The nanobody in this study covered a largely helical face of a non-specific lipid-transfer protein from rosid plants, along with a neighboring loop. That surface mixed aliphatic and aromatic side chains with a few polar and charged ones. All structures and binding effects described here came from computation, not experiment.

Target sequence: MGRSGKAKVGLMMLLLTVSMLLPRHRVGAAITCEQVTYLLIPCISYGVFGGTVAPSCCTGIKTLDAAAKTTEDRRKKCNCIKEGAAKIPGLNYDRVNEIPAKCGTTCPYKVTPDVDCSKVN

Starting nanobody: QVQLVESGGGLVQPGGSLRLSCAASGRTFGSRFIHMMAWFRQAPGQGLEAVATINPASGEAYYADSVKGRFTISRDNSKNTLYLQMNSLRAEDTAVYYCAALIGLFRLSAYWGQGTLVTVSS

Backbone model:
Amino acid sequence: MGRSGKAKVGLMMLLLTVSMLLPRHRVGAAITCEQVTYLLIPCISYGVFGGTVAPSCCTGIKTLDAAAKTTEDRRKKCNCIKEGAAKIPGLNYDRVNEIPAKCGTTCPYKVTPDVDCSKVN
Amino acid sequence: QVQLVESGGGLVQPGGSLRLSCAASGRTFGSRFIHMMAWFRQAPGQGLEAVATINPASGEAYYADSVKGRFTISRDNSKNTLYLQMNSLRAEDTAVYYCAALIGLFRLSAYWGQGTLVTVSS
């Protein structure tokens, strides 16, 4: 834990890490729905049209998976995907669930309108 | 808070061409916060069909199989305007065409236009 003025040098509060000894609490998950949306927008075309999964979609998924380091992060990711997918007209959930395998990764849950993200570990 | 307005629809003969426009106005926070733009259509008695999407940041475009090679989606980020160039039109392209956009700085929101009718008929 540093003094408040020195903690902002490199990083910014946004990226915190900040695990010091004043209250060293994480305020919420490290992942935000804005981040999830930004990284996964390239995946929308496959979910809507099919065809080929864009390379940038696969990059976004892998970046997001690497950023989701705790159970809380993975639950936040799940909730963000659930909420974002519901806003995309014409999205085919079966296609969405094909994407992890097509990108060479796995997802331990299916994305559905009613997925229970509290059960994600 | 964001409005999408389509224009350019009308009556055209088979084999003809039309160019649809979709202008975004209101609080878009600038073009970089428009994460995806798309055209959808609904033919009489049919469900909504996705026609084309574009990622404004990368310029990547995707098309339904039924329109590949005939339709081109494009955008002018300086005007926040989306275009659909429709060539070699067929009777089955008759539909109301809707513009949609995913826009947001902190929260993602979907916005829809009111639609423009395209009729392909002799």

Residues are numbered sequentially along each chain, not by an antibody scheme. In the starting model, the binder's H35 and M36 in CDR1 rested on target I41 and I44. Binder A50, T53, Y62 and A64 gathered around target F49, while framework residues F40 and W112 met target P89. From CDR3, L108 lay against target T37 and made a backbone hydrogen bond to target K87. This design was the first lead, and a script chose each set of replacements.

## Mutant 1: Y62W

Carrying Y62W, the binder was essentially unchanged in predicted binding. The CDR2 tyrosine had lain against target S45 and F49, whereas the larger tryptophan touched F49 and G90 in a shifted pose. CDR3 gained contacts with target Y38 and E34, including a salt bridge from binder R107 to E34, but binder M36 and A64 lost their partners. Gains and losses may have canceled, and Y62 stayed.

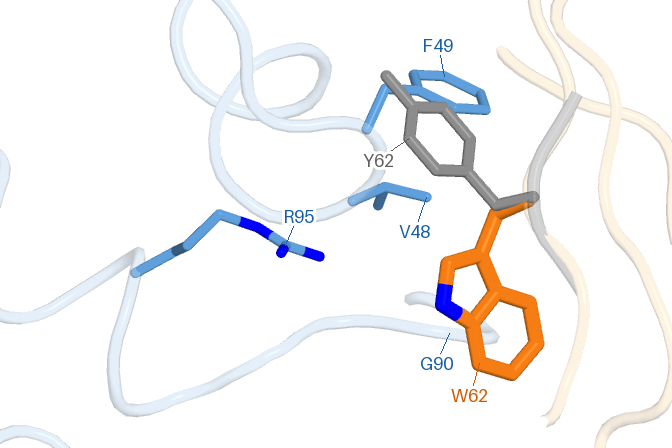
Y62W near target V48, F49, G90 and R95, with the old binder laid onto the new pose, the old side chain gray, the new one orange and target residues blue. These views use one predicted model apiece and draw its polar contacts as dashes; the text counts only contacts that most of the models share.

## Mutant 2: Y62T, L102H, F106Y

The Y62T, L102H, F106Y mutant was expected to bind less tightly than the current lead and was dropped. It could not be placed reliably on the target. In CDR3, L102 and F106 had only grazed the surface, so losing the Y62 ring beside target F49 was a plausible cause, though not an isolated one.

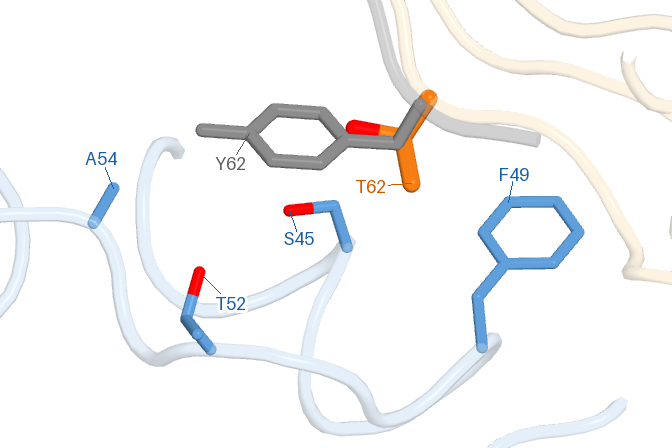
Y62T with target S45, F49, T52 and A54.

## Mutant 3: F106G

The F106G replacement enhanced predicted affinity. This CDR3 phenylalanine had hardly reached target E34, and glycine likewise only brushed C33, E34 and T37. Next door, however, binder L105 now settled against E34. Removing a bulky, underused ring may have let the loop fit more closely. This mutant became the current lead.

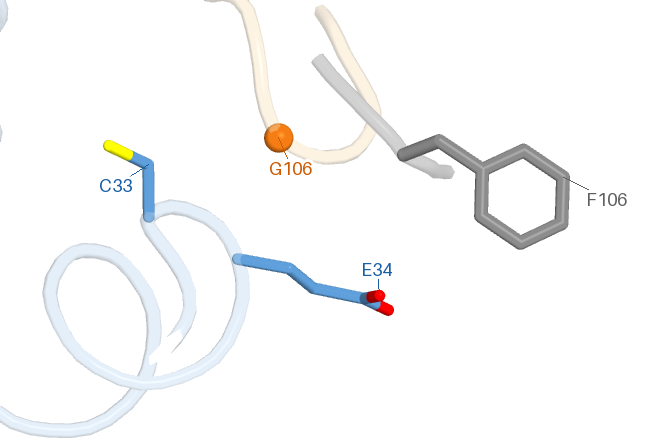
F106G beside target C33 and E34.

## Mutant 4: F33N, G104N

With F33N and G104N, the binder was severely impaired in modeled binding, and the current lead stood. Neither F33 in CDR1 nor G104 in CDR3 had held a consistent target contact, and the mutant had no dependable pose. The contacts did not explain this loss.

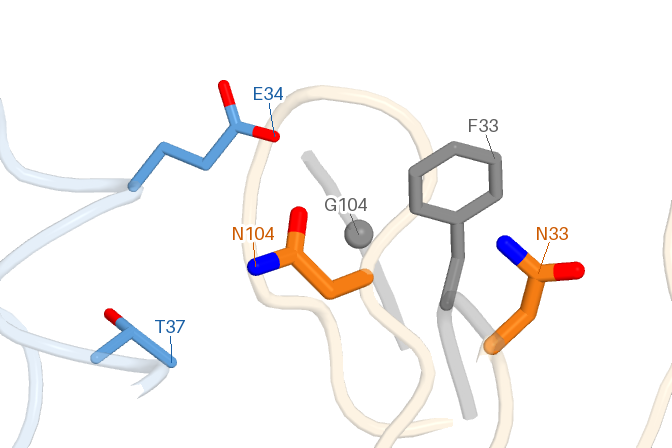
G104N and F33N, shown with target E34 and T37.

## Mutant 5: H35E, G104N, A110T

The H35E, G104N, A110T mutant was predicted to bind about as well as the current lead. At binder position 35, glutamate kept histidine's contact with target I41 but lost T37. In CDR3, N104 now touched target E34 and T37 and hydrogen-bonded to the E34 backbone. T110 bonded to the backbone of target K87, a residue alanine had only skimmed. Binder L105 left E34, however, and the losses may have offset the new bonds. The mutant was not kept.

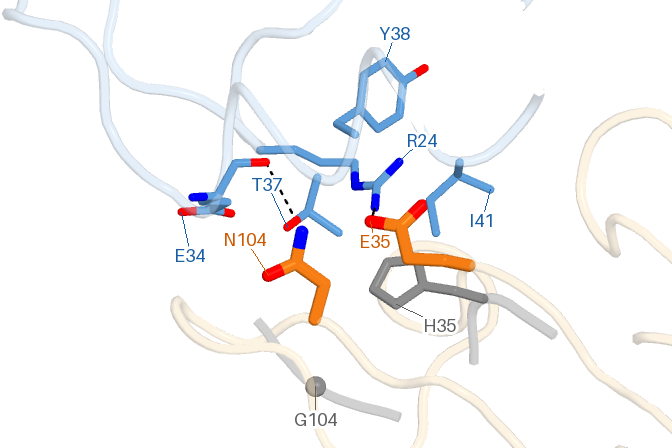
H35E and G104N among target R24, E34, T37, Y38 and I41.

## Mutant 6: H35E, M36I

Together, H35E and M36I reduced computed affinity and were discarded. Binder position 35 again lost target T37, and position 36 switched from I44 to I41, leaving both CDR1 residues on the same isoleucine. Binder L108 gained target G84, but L102 and L105 lost K87 and E34, respectively. A narrower grip could explain the decline, though the two replacements were not separated here.

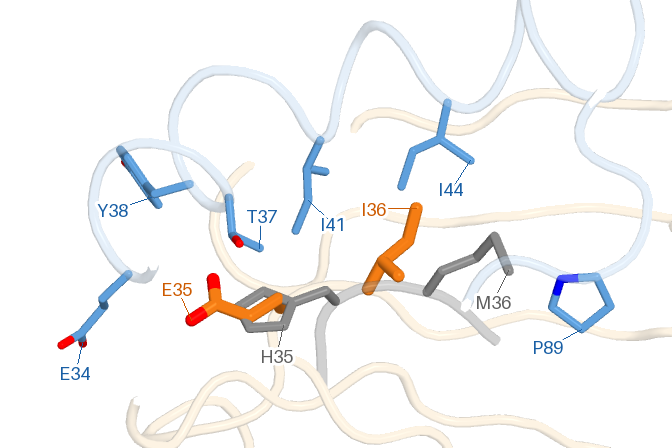
H35E and M36I with target T37, Y38, I41 and I44.

## Mutant 7: L108D

Carrying L108D, the binder fell far below the current lead in predicted binding. The CDR3 leucine had spanned target T37 and K87, and with aspartate no reliable pose emerged. A nearby lysine might seem to invite an acid, but lysine also offers a long hydrocarbon stem. Leucine probably supplied nonpolar packing that a short, charged side chain could not, and it was retained.

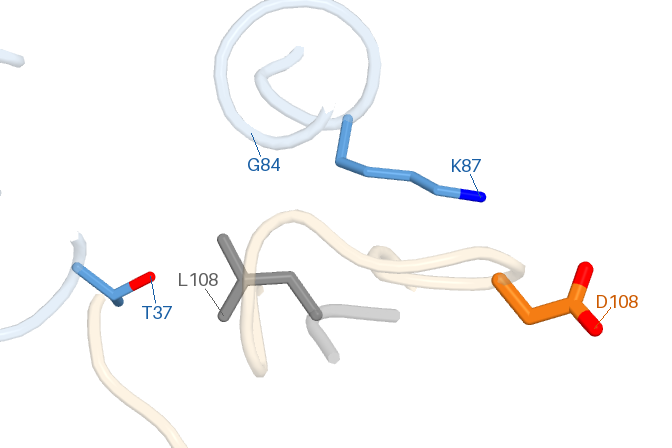
L108D laid onto the earlier design's pose, near target T37, G84 and K87.

## Mutant 8: Y62L, L105R, G106H

The Y62L, L105R, G106H mutant was expected to bind much less tightly than the current lead and was set aside. Its placement was uncertain. It removed the ring lying on target S45 and F49, replaced the leucine against target E34 and restored bulk at binder position 106. Any of these could have contributed.

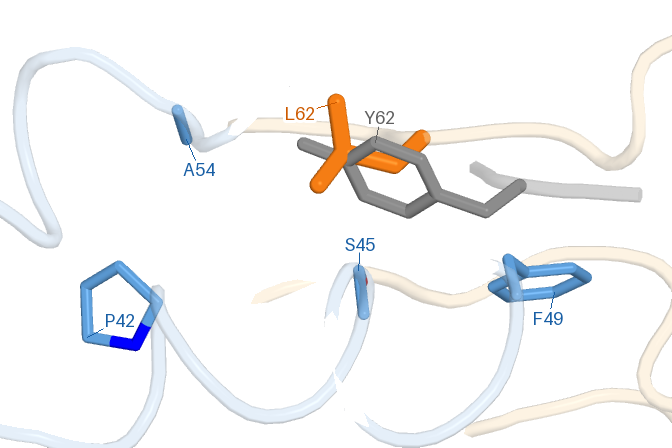
Y62L with target P42, S45, F49 and A54.

## Mutant 9: L102W

The L102W replacement was roughly neutral for predicted affinity. Leucine had leaned on target K87, while tryptophan reached I88 instead, and binder L105 and L108 lost their respective contacts with E34 and K87. The larger side chain seemed to trade one kind of packing for another, so the current lead remained.

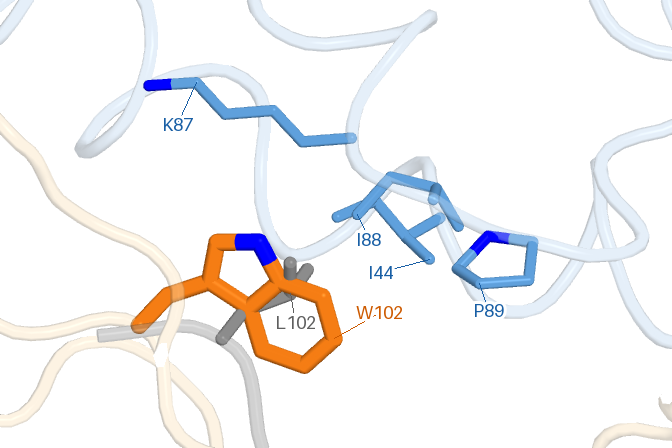
L102W near target I44, K87, I88 and P89.

## Mutant 10: H35M, N55M, G106R

With H35M, N55M and G106R, modeled binding stayed about level with the current lead. Binder M35 held target I41 but not T37, and M55 in CDR2 scarcely reached I41, like the asparagine before it. R106 only grazed target C33 and E34, while binder L102 and L108 came away from K87. Position 106 could evidently accept a large side chain in this combination, but nothing was carried forward.

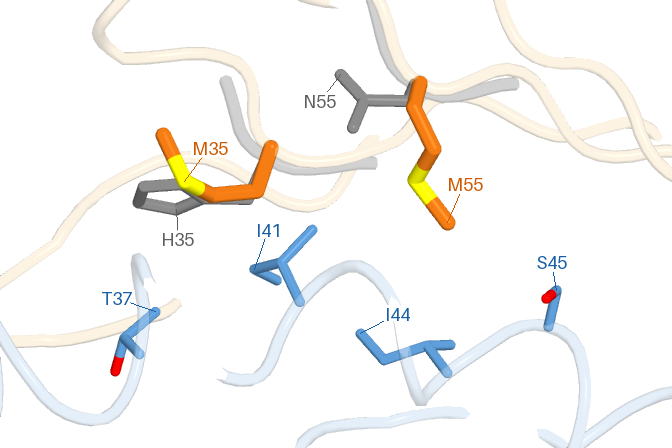
H35M and N55M beside target T37, I41, I44 and S45.

## Mutant 11: E60D, L105V, A110T

The E60D, L105V, A110T mutant was predicted to bind far more tightly than the current lead, and took its place. Position 60 in CDR2 had no stable contact before or after, and valine preserved leucine's contact with target E34. The clearest change was at binder position 110. Where alanine had barely met target K87, threonine hydrogen-bonded to its backbone and pressed against P89. Its hydroxyl and methyl groups suited that pairing of polar backbone and nonpolar ring, although the gain belonged to the three replacements together.

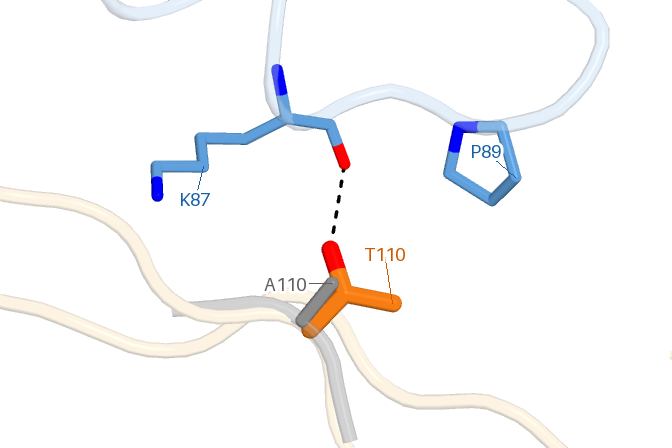
A110T with target K87 and P89.

## Mutant 12: M36I

On its own, M36I lowered predicted affinity and was rejected. As in mutant 6, this CDR1 position exchanged target I44 for I41, and binder L102 lost K87. Methionine's long, flexible chain probably reached a spot that the shorter, branched isoleucine could not.

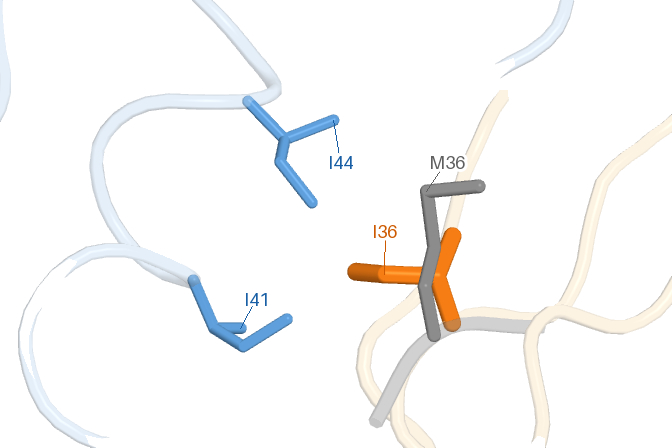
M36I beside target I41 and I44.

## Mutant 13: F33N, A57R

Carrying F33N and A57R, the binder improved in computed binding and became the current lead. Position 33 still had no lasting target contact. In CDR2, however, R57 reached target Y38, where alanine had had no regular partner. Arginine's length and flat, charged tip suit an aromatic neighbor, making this a plausible source of the gain, though A57R was not tested alone.

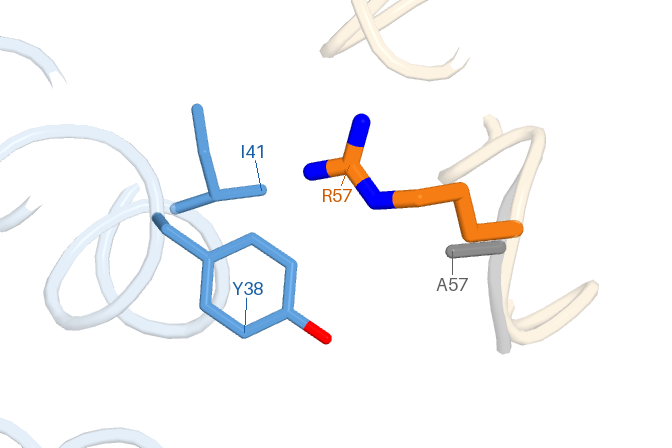
A57R with target Y38 and I41.

## Mutant 14: G30A, H35E

The G30A, H35E mutant was expected to bind far more weakly than the current lead and was not kept. Binder H35 had rested on target T37 and I41, G30 had made no persistent contact, and the mutant lacked a trustworthy pose. A charge beside I41 or a less flexible CDR1 might have been responsible. Since mutant 5 had tolerated H35E, any cost of that glutamate apparently depended on its company.

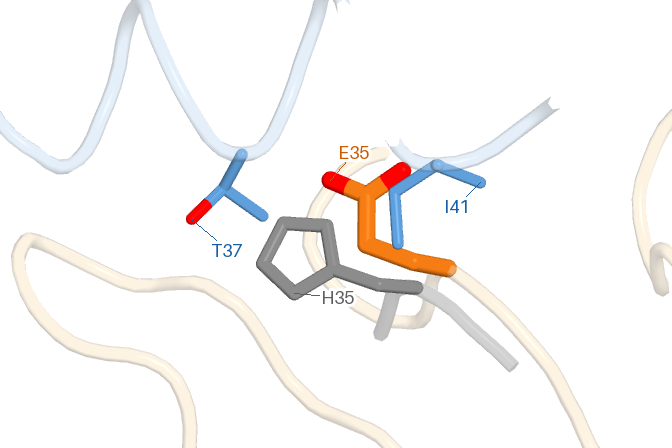
H35E near target T37 and I41.

## Mutant 15: L102K, T110Q

The L102K and T110Q replacements sharply reduced predicted affinity and were dropped. No convincing pose was found. Lysine put a positive charge where leucine had touched target K87, and glutamine may have been too long to reproduce threonine's fit against the K87 backbone and P89. Their separate effects were unknown.

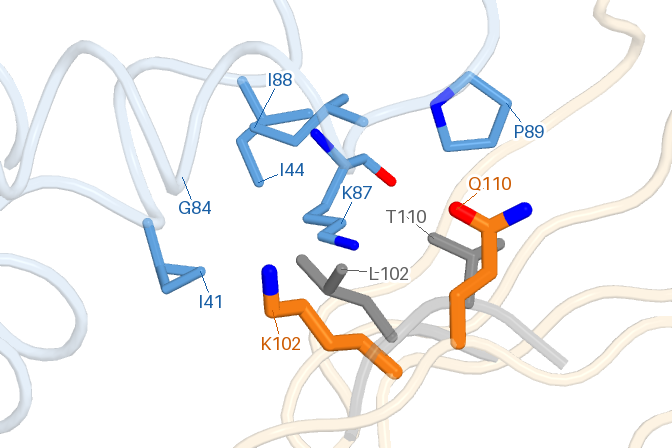
L102K and T110Q laid onto the earlier design's pose, near target I44, K87, I88 and P89.

## What the predictions favored

The best design was mutant 13, which had accumulated F33N, A57R, E60D, L105V, F106G and A110T. Its interface was modeled with confidence, and its predicted binding was far better than the starting nanobody's.

Final nanobody: QVQLVESGGGLVQPGGSLRLSCAASGRTFGSRNIHMMAWFRQAPGQGLEAVATINPRSGDAYYADSVKGRFTISRDNSKNTLYLQMNSLRAEDTAVYYCAALIGVGRLSTYWGQGTLVTVSS

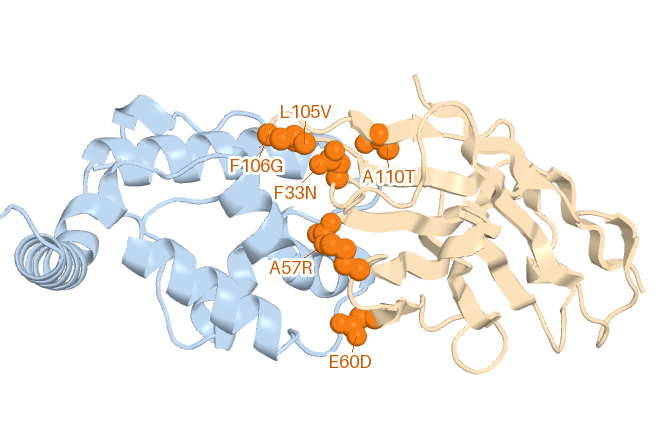
The whole final complex, with the target pale blue, the binder pale orange and side chains that differ from the start as orange spheres.

Along the target's helical face, the predictions favored binder H35 against T37 and I41, a long, flexible M36 reaching I44, and an aromatic residue at position 62 joining A50, T53 and A64 around F49. An arginine at binder position 57, reaching target Y38, accompanied a further gain.

Around target K87 to P89, they favored hydrophobic side chains at binder positions 102 and 108, the framework aromatics F40 and W112, and a compact threonine at 110 that could both bond to backbone and pack. Near target E34, the best design used an aliphatic residue at binder position 105 and glycine in place of phenylalanine at 106.

The clearest things to avoid in the binder were aspartate at 108 and isoleucine at 36, each tested alone. Evidence from combined replacements also argued, less firmly, against glutamate at 35, losing the ring at 62, and pairing lysine at 102 with glutamine at 110.